Variants of a minibinder against an Aeromicrobium DUF4916 protein

The target is a DUF4916 domain-containing protein from Aeromicrobium.

Target sequence: MTSSLPDDLWATVQASVPVLCVDVVPVRGEGDGHQVGLIRRRFADTGAPVWCHLGGRVRHGETTDEALVRHVHDTLVGAELELPTDPQPHHVVQWFPPDVRTGDTYGRDPRKHAVSLCWALPLGPEVSARQGGEGSELRWFRHDLADLADDELWPGTRHLVAATLHGAGLPGRGA

Starting binder sequence: SDDLRLQVTLRNLYEDRDGETYTPAVVEIRDADGKSLKRYRFAEEIDPDDPADEEAVRERILAAARRILRRNQ

Co-folded model of the target and the binder:
Amino acid sequence: MTSSLPDDLWATVQASVPVLCVDVVPVRGEGDGHQVGLIRRRFADTGAPVWCHLGGRVRHGETTDEALVRHVHDTLVGAELELPTDPQPHHVVQWFPPDVRTGDTYGRDPRKHAVSLCWALPLGPEVSARQGGEGSELRWFRHDLADLADDELWPGTRHLVAATLHGAGLPGRGA
Amino acid sequence: SDDLRLQVTLRNLYEDRDGETYTPAVVEIRDADGKSLKRYRFAEEIDPDDPADEEAVRERILAAARRILRRNQ
């Protein structure tokens, strides 16, 4: 997939305005045992291996549901993406370069200021990372991500996952 | 759900703003009264210069639709 802007113009735009993104938390299972899927990436600053949600920018002229469908199918093989007409996000996350802003509810992206619309979505029973795609592996974790240290996650993914599951009404066991 | 119906809609090829050609599809599960119960979206990239690729993409979407129907019965 290619940008419709020349590289130098894109660099200017990215430095000047917030970029709209869509992000996805794959989900499976039920109740307190439900799981989230994360993809294996390298963090842009350090090259350190991290687990991350999936997603990316909305292109000019692309609807948000078109961008959502594109990112899911570009990243994963075998996805069965169930969406209503005009799907609304479960949560919104803001992303900043660390020299601009930090905070517990913000994601960190050294390259841009972004606002992402976030969905928690079941993607079918036989989904895996697409060879050559954004992430090298798809793995399933407990929804609370208790097995992962903070430095094993893309900064902001832990908050994004928790907030997006909450917005989607995906409860653990309880009243 | 004993009388579920499968509806598959394949759209004309389209080219997005970056020049990628896609065949979009919607797969719907409907009840006996025609009410849509579930809707799935696909957007499969396709080589517009290769008719065999279009056929293969169509077959993949239909195979997925059949699996989805079986799981909902």

All structures and binding outcomes here come from computation, and none has been measured.

The first round tries Phe42Asn, and once this swap is in the binder, predicted affinity is lower. Phe42 sits on the fourth strand and rests against target His73. With asparagine there, the complex can no longer be modelled reliably. A small polar amide probably cannot replace the broad surface that the ring offers the histidine. The starting design remains the incumbent.

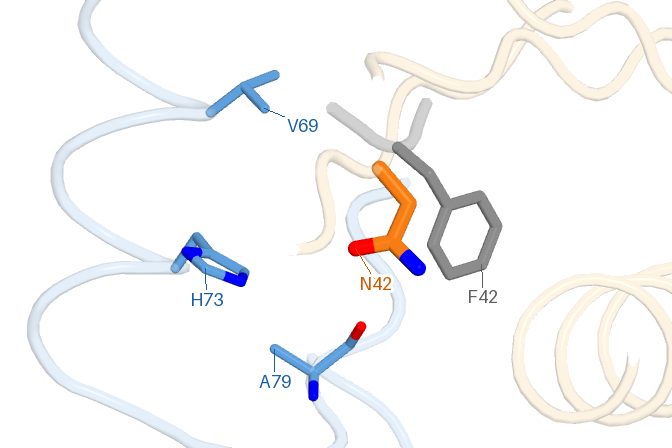
Phe42Asn is shown with the old side chain in gray, the new one in orange, and target Val69, His73 and Ala79 in blue. Throughout, dashed lines are the polar contacts of just the one model drawn; some don't hold up in repeat predictions, and the text doesn't count them.

The variant carrying Arg39Ser and Arg67Asn is predicted to roughly preserve affinity. On the fourth strand, serine keeps the main-chain hydrogen bond to target Leu83 but gives up arginine's packing against target Leu83 and Pro84. On the binder's helix, position 67 loses its salt bridge to target Glu80. Neither arginine seems essential in this setting, but nothing is gained, and the incumbent stays.

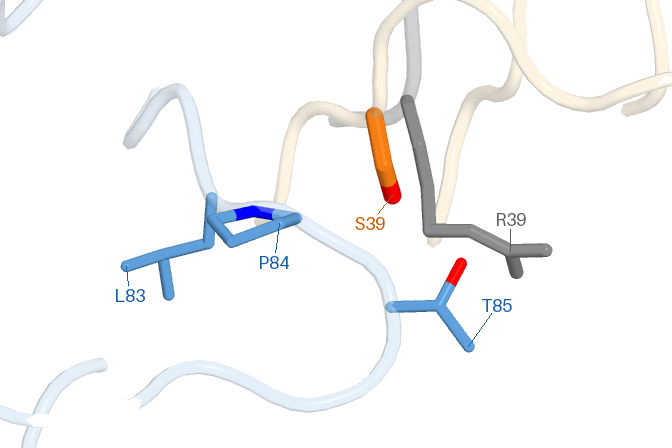
Arg39Ser is shown beside target Leu83, Pro84 and Thr85.

For Arg17Tyr with Arg39Tyr, the computation gives weaker binding. In the incumbent, the loop residue Arg17 lies against target His60, and Arg39 against target Leu83 and Pro84. The variant has no trustworthy placement, so we cannot see what either tyrosine does or tell which is responsible.

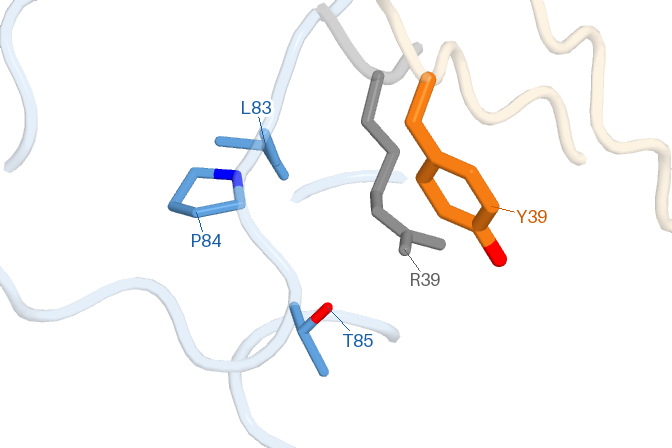
Arg39Tyr appears with target Leu83, Pro84 and Thr85.

As far as predicted binding goes, Leu13Ser with Ala43Pro is detrimental. The binder's Leu13, in a loop, has no persistent target contact, while Ala43 on the fourth strand only grazes target Val69 and His73. After the swaps the binding mode is uncertain. Proline removes a backbone NH and could distort the strand, though the loss of leucine may matter too.

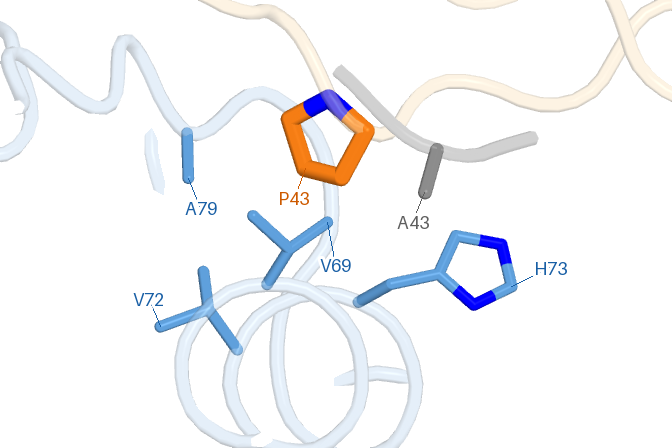
Ala43Pro is drawn with target Val69, Val72, His73 and Ala79.

For the Phe42Ala variant, the expected strength of binding shrinks. The ring that meets target His73 is cut back to a methyl group, and no convincing complex emerges. Since both a polar and a small nonpolar replacement fare worse, the size or aromatic face of phenylalanine is probably what counts.

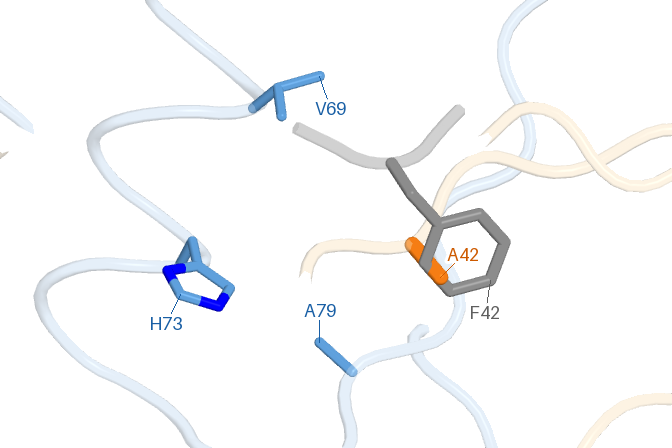
Phe42Ala is shown near target Val69, His73 and Ala79.

Once Tyr14Phe is in the sequence, predicted affinity is far higher. The tyrosine, on the second strand, has no lasting contact with the target, whereas phenylalanine settles against Arg70 and His73 on a target helix. Next door, binder Glu15 gains a main-chain hydrogen bond to target Thr2 and contact with target Ser3. Without a hydroxyl that needs water or a partner, the ring can presumably seat more closely. This variant becomes the incumbent.

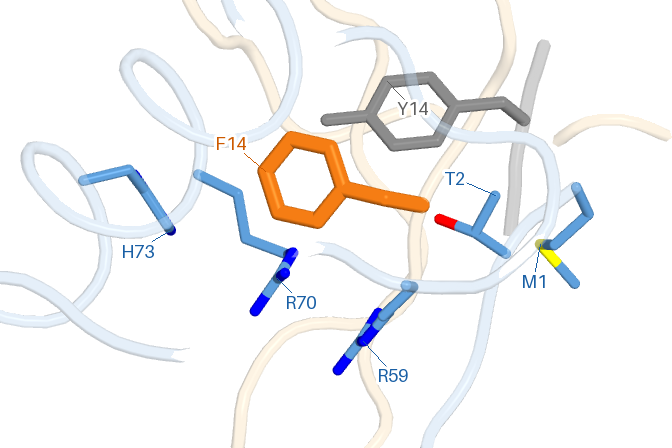
Tyr14Phe is shown, with the old binder laid onto the new pose, among target Met1, Thr2, Arg59, Arg70 and His73.

Thr21Tyr is predicted to be strongly affinity-lowering. Threonine on the third strand just brushes target Met1, and tyrosine finds no stable partner. The larger changes are elsewhere: binder Phe14 comes away from target Arg70 and His73, and binder Leu13 from target Met1. The bulkier residue appears to upset the neighbouring patch indirectly.

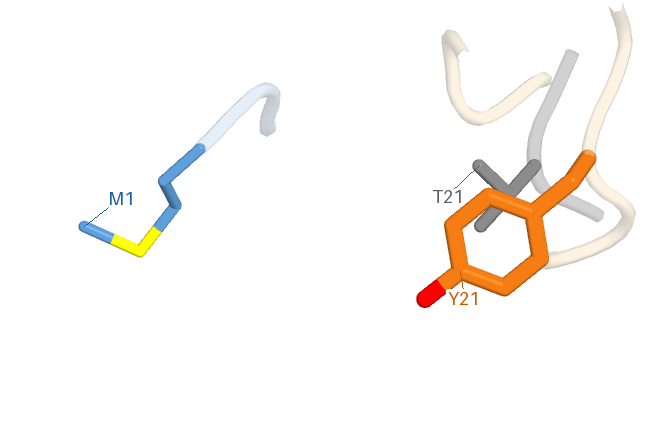
Thr21Tyr is drawn with target Met1.

The computed result for Val26Thr with Arg41Ala is weaker binding. On the third strand, threonine makes marginal contact with target Leu83, where valine had no regular partner. On the fourth, Ala41 keeps the backbone bond to target Leu81 and contact with target Leu83, but loses arginine's other interactions, including a salt bridge to target Asp65 that passes to binder Arg39. Binder Leu13 and Glu15 also lose contacts with the target's N-terminus. This round alone cannot apportion the blame.

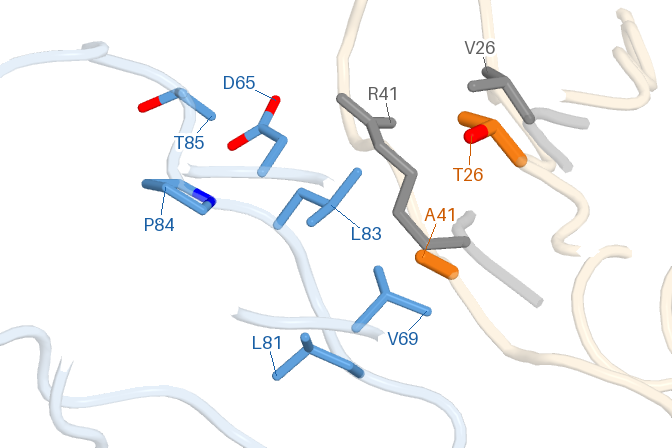
Arg41Ala and Val26Thr appear with target Asp65, Val69, Leu81, Leu83, Pro84 and Thr85.

For modelled binding, Arg71Glu is severely detrimental. Arg71 reaches from the binder's helix to pair with target Glu80 and lean on target Pro125. With glutamate, the binder cannot be placed with any certainty. The likely cause is that an attraction has become a repulsion between carboxylates.

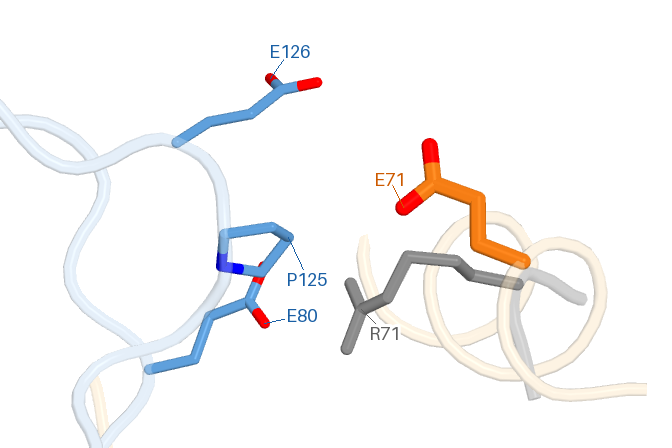
Arg71Glu is shown near target Glu80, Pro125 and Glu126.

With Arg41Ala alone, the predicted strength of binding grows. Alanine retains the main-chain bond to target Leu81 and still touches target Leu83, while giving up packing against target Val69 and Leu81. Binder Arg39 takes over the salt bridge to target Asp65 and the hydrogen bond to the backbone of target Pro84. A close approach of like charges, binder Asp16 and target Asp74, also disappears. These changes plausibly outweigh the lost packing, and the result points to Val26Thr as the liability in the earlier pair. Arg41Ala joins Tyr14Phe in the incumbent.

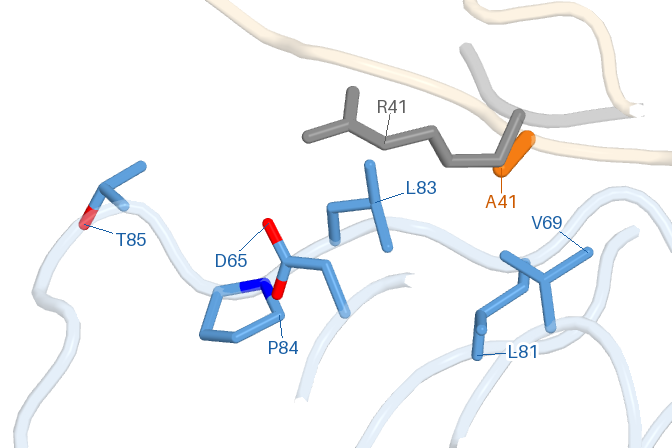
Arg41Ala is drawn among target Asp65, Val69, Leu81, Leu83, Pro84 and Thr85.

Once Thr21Leu and Val26Thr are both in the third strand, expected affinity is far lower. Position 21 has no consistent target contact before or after. Val26, which in this incumbent sits against target Leu83, gives way to a threonine that scarcely reaches it. A hydroxyl may suit that nonpolar spot poorly, but so small a contact change does not explain the size of the drop, and Leu21 may contribute.

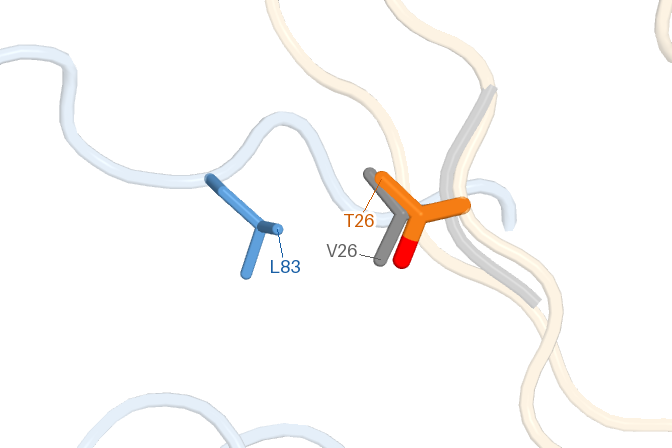
Val26Thr is shown beside target Leu83.

The variant with Arg11Gly and Ala64Arg is modelled as affinity-enhancing. Loop position 11 only skims target Glu66 with either residue. On the helix, where alanine had no regular partner, Arg64 forms a salt bridge to target Glu80. Binder Tyr40 also closes on that glutamate and binder Ser36 meets target Thr85, while Arg71 leaves target Pro125. The new charge pair is an appealing explanation, but glycine's flexibility may help the loop as well. Both swaps enter the incumbent.

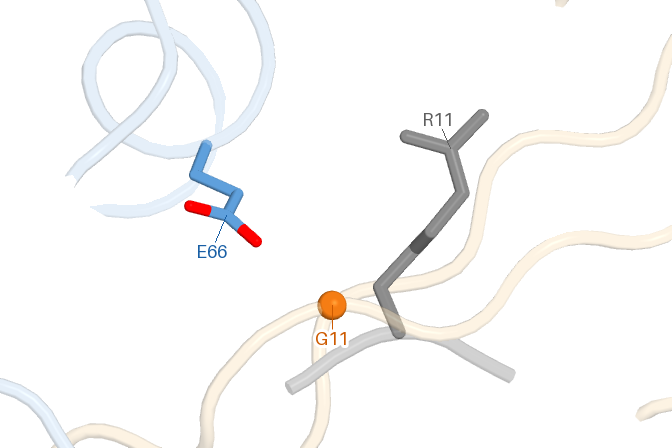
Arg11Gly is shown with target Glu66.

For Gly11Ser, the computation returns weaker binding. Serine actually engages target Glu66 more than glycine does, touching it and forming a hydrogen bond. However, the backbone of binder Asn12 loses its own bond to that glutamate, and binder Pro24 parts from target Val69. Glycine may allow a loop shape that serves its neighbours better.

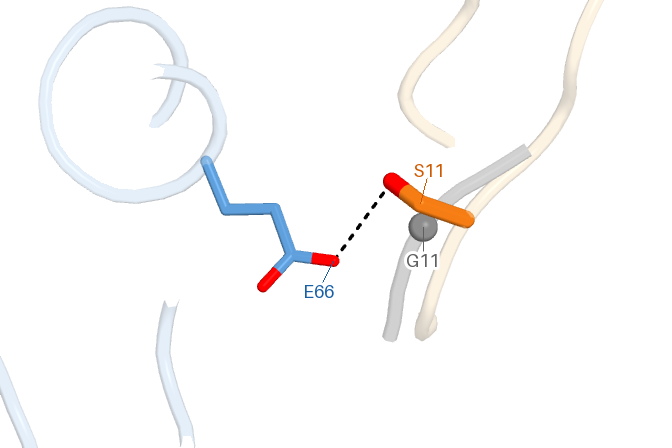
Gly11Ser is drawn beside target Glu66.

As far as predicted binding goes, Arg39Ser on this incumbent is detrimental. Serine keeps the backbone pairing and contact with target Leu83, but loses the target's Asp65 salt bridge, Pro84 backbone bond and Thr85 contact. The same swap is tolerated alongside Arg67Asn in the starting design, probably because there Arg41 supplies the charge for target Asp65. With alanine at 41, that job falls to Arg39.

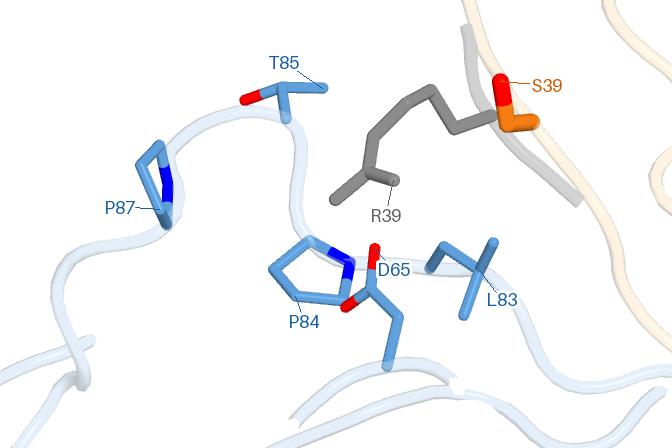
Arg39Ser appears with target Asp65, Leu83, Pro84, Thr85 and Pro87.

For Asn12Pro with Pro24Asn, the computed strength of binding shrinks. Proline at loop position 12 touches target Glu66 but loses the backbone hydrogen bond, as expected of a residue without an NH. Asn24 on the third strand preserves the contact with target Val69. New contacts form around target His73 and Asp74, while binder Ser36 and Tyr40 let go of target Thr85 and Glu80, respectively. The lost bond is a plausible cause, though neither swap is tested alone.

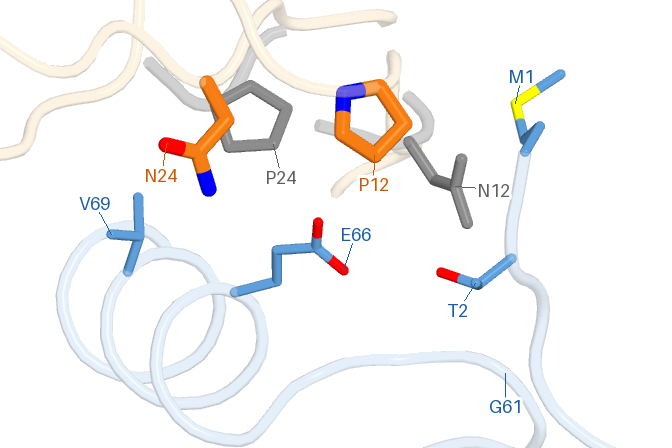
Asn12Pro and Pro24Asn are shown with target Met1, Thr2, Gly61, Glu66 and Val69.

With Val26Ser in the sequence, predicted affinity is lower. Valine now makes only glancing contact with target Asp65, serine makes none that lasts, and binder Tyr40 slips off target Glu80. The direct contacts explain little. Taken with the threonine variants, the result suggests that a nonpolar residue here supports the sheet behind the interface.

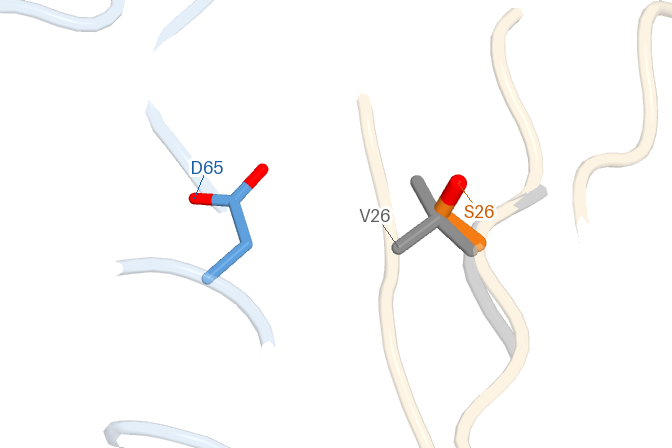
Val26Ser is drawn near target Asp65.

The variant combining Phe14Tyr and Glu15Phe is predicted to be affinity-lowering. On the second strand, tyrosine stays against target Arg70 but loses target His73. Phe15 lies against target Met1, as the glutamate did, and adds a backbone hydrogen bond to target Arg59. Binder Ala43 picks up target His73, while Pro24 loses target Val69. This fits the earlier preference for phenylalanine at 14, although Glu15Phe could share the cost.

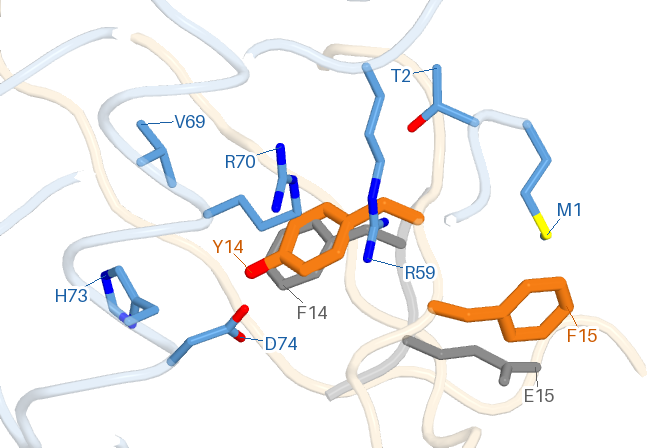
Phe14Tyr and Glu15Phe appear among target Met1, Thr2, Arg59, Val69, Arg70, His73 and Asp74.

Leu13Phe with Arg71Leu is computed to bind more weakly. Loop position 13 trades its packing against target Met1 for a backbone hydrogen bond to target Thr2. Leucine at 71 cannot make arginine's salt bridge to target Glu80, and binder Tyr40 loses that glutamate too. Given Arg71Glu, the missing positive charge is the likelier culprit, but the pair leaves this open. The incumbent stays.

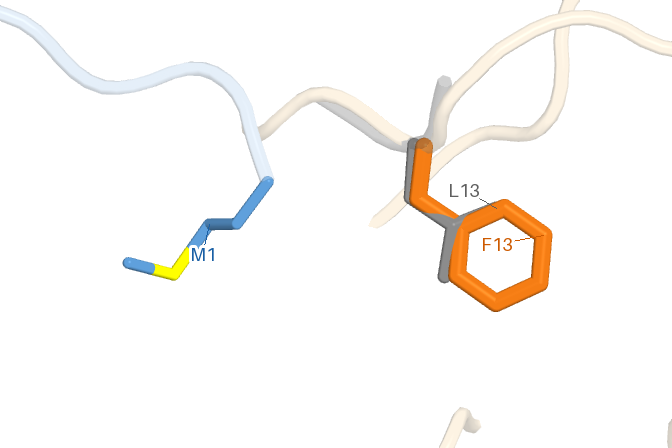
Leu13Phe is shown beside target Met1.

The best design overall carries Arg11Gly, Tyr14Phe, Arg41Ala and Ala64Arg. Its interface is modelled with confidence, and it is predicted to bind far better than the start.

Final binder sequence: SDDLRLQVTLGNLFEDRDGETYTPAVVEIRDADGKSLKRYAFAEEIDPDDPADEEAVRERILARARRILRRNQ

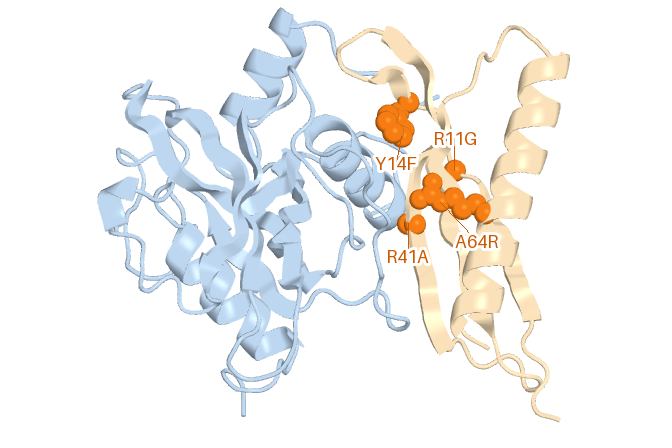
The whole final complex has the target in pale blue and the binder in pale orange, with side chains that differ from the start as orange spheres.

The predictions favor a binder whose fourth strand pairs, at positions 39 and 41, with the backbone of target Leu83 and Leu81. The preferred arrangement is a small alanine at 41 and an arginine at 39 reaching target Asp65. Target Glu80 is best met by positive charge from binder Arg64 and Arg71, with Tyr40 and Ile68 alongside. Against target Arg70 and His73, position 14 does better with phenylalanine than tyrosine. Binder Phe42 also looks worth keeping, though it is tested only in the starting design.

Around this core, the favored design has a flexible Gly11, an Asn12 backbone free to bond with target Glu66, Leu13 against target Met1, a small Thr21 and a nonpolar Val26. The predictions argue against negative charge facing target Glu80, bulk at 21, hydroxyls at 14 or 26, and small residues at 42. Less certainly, since they appear only in paired swaps, prolines at 12 and 43 are also best avoided.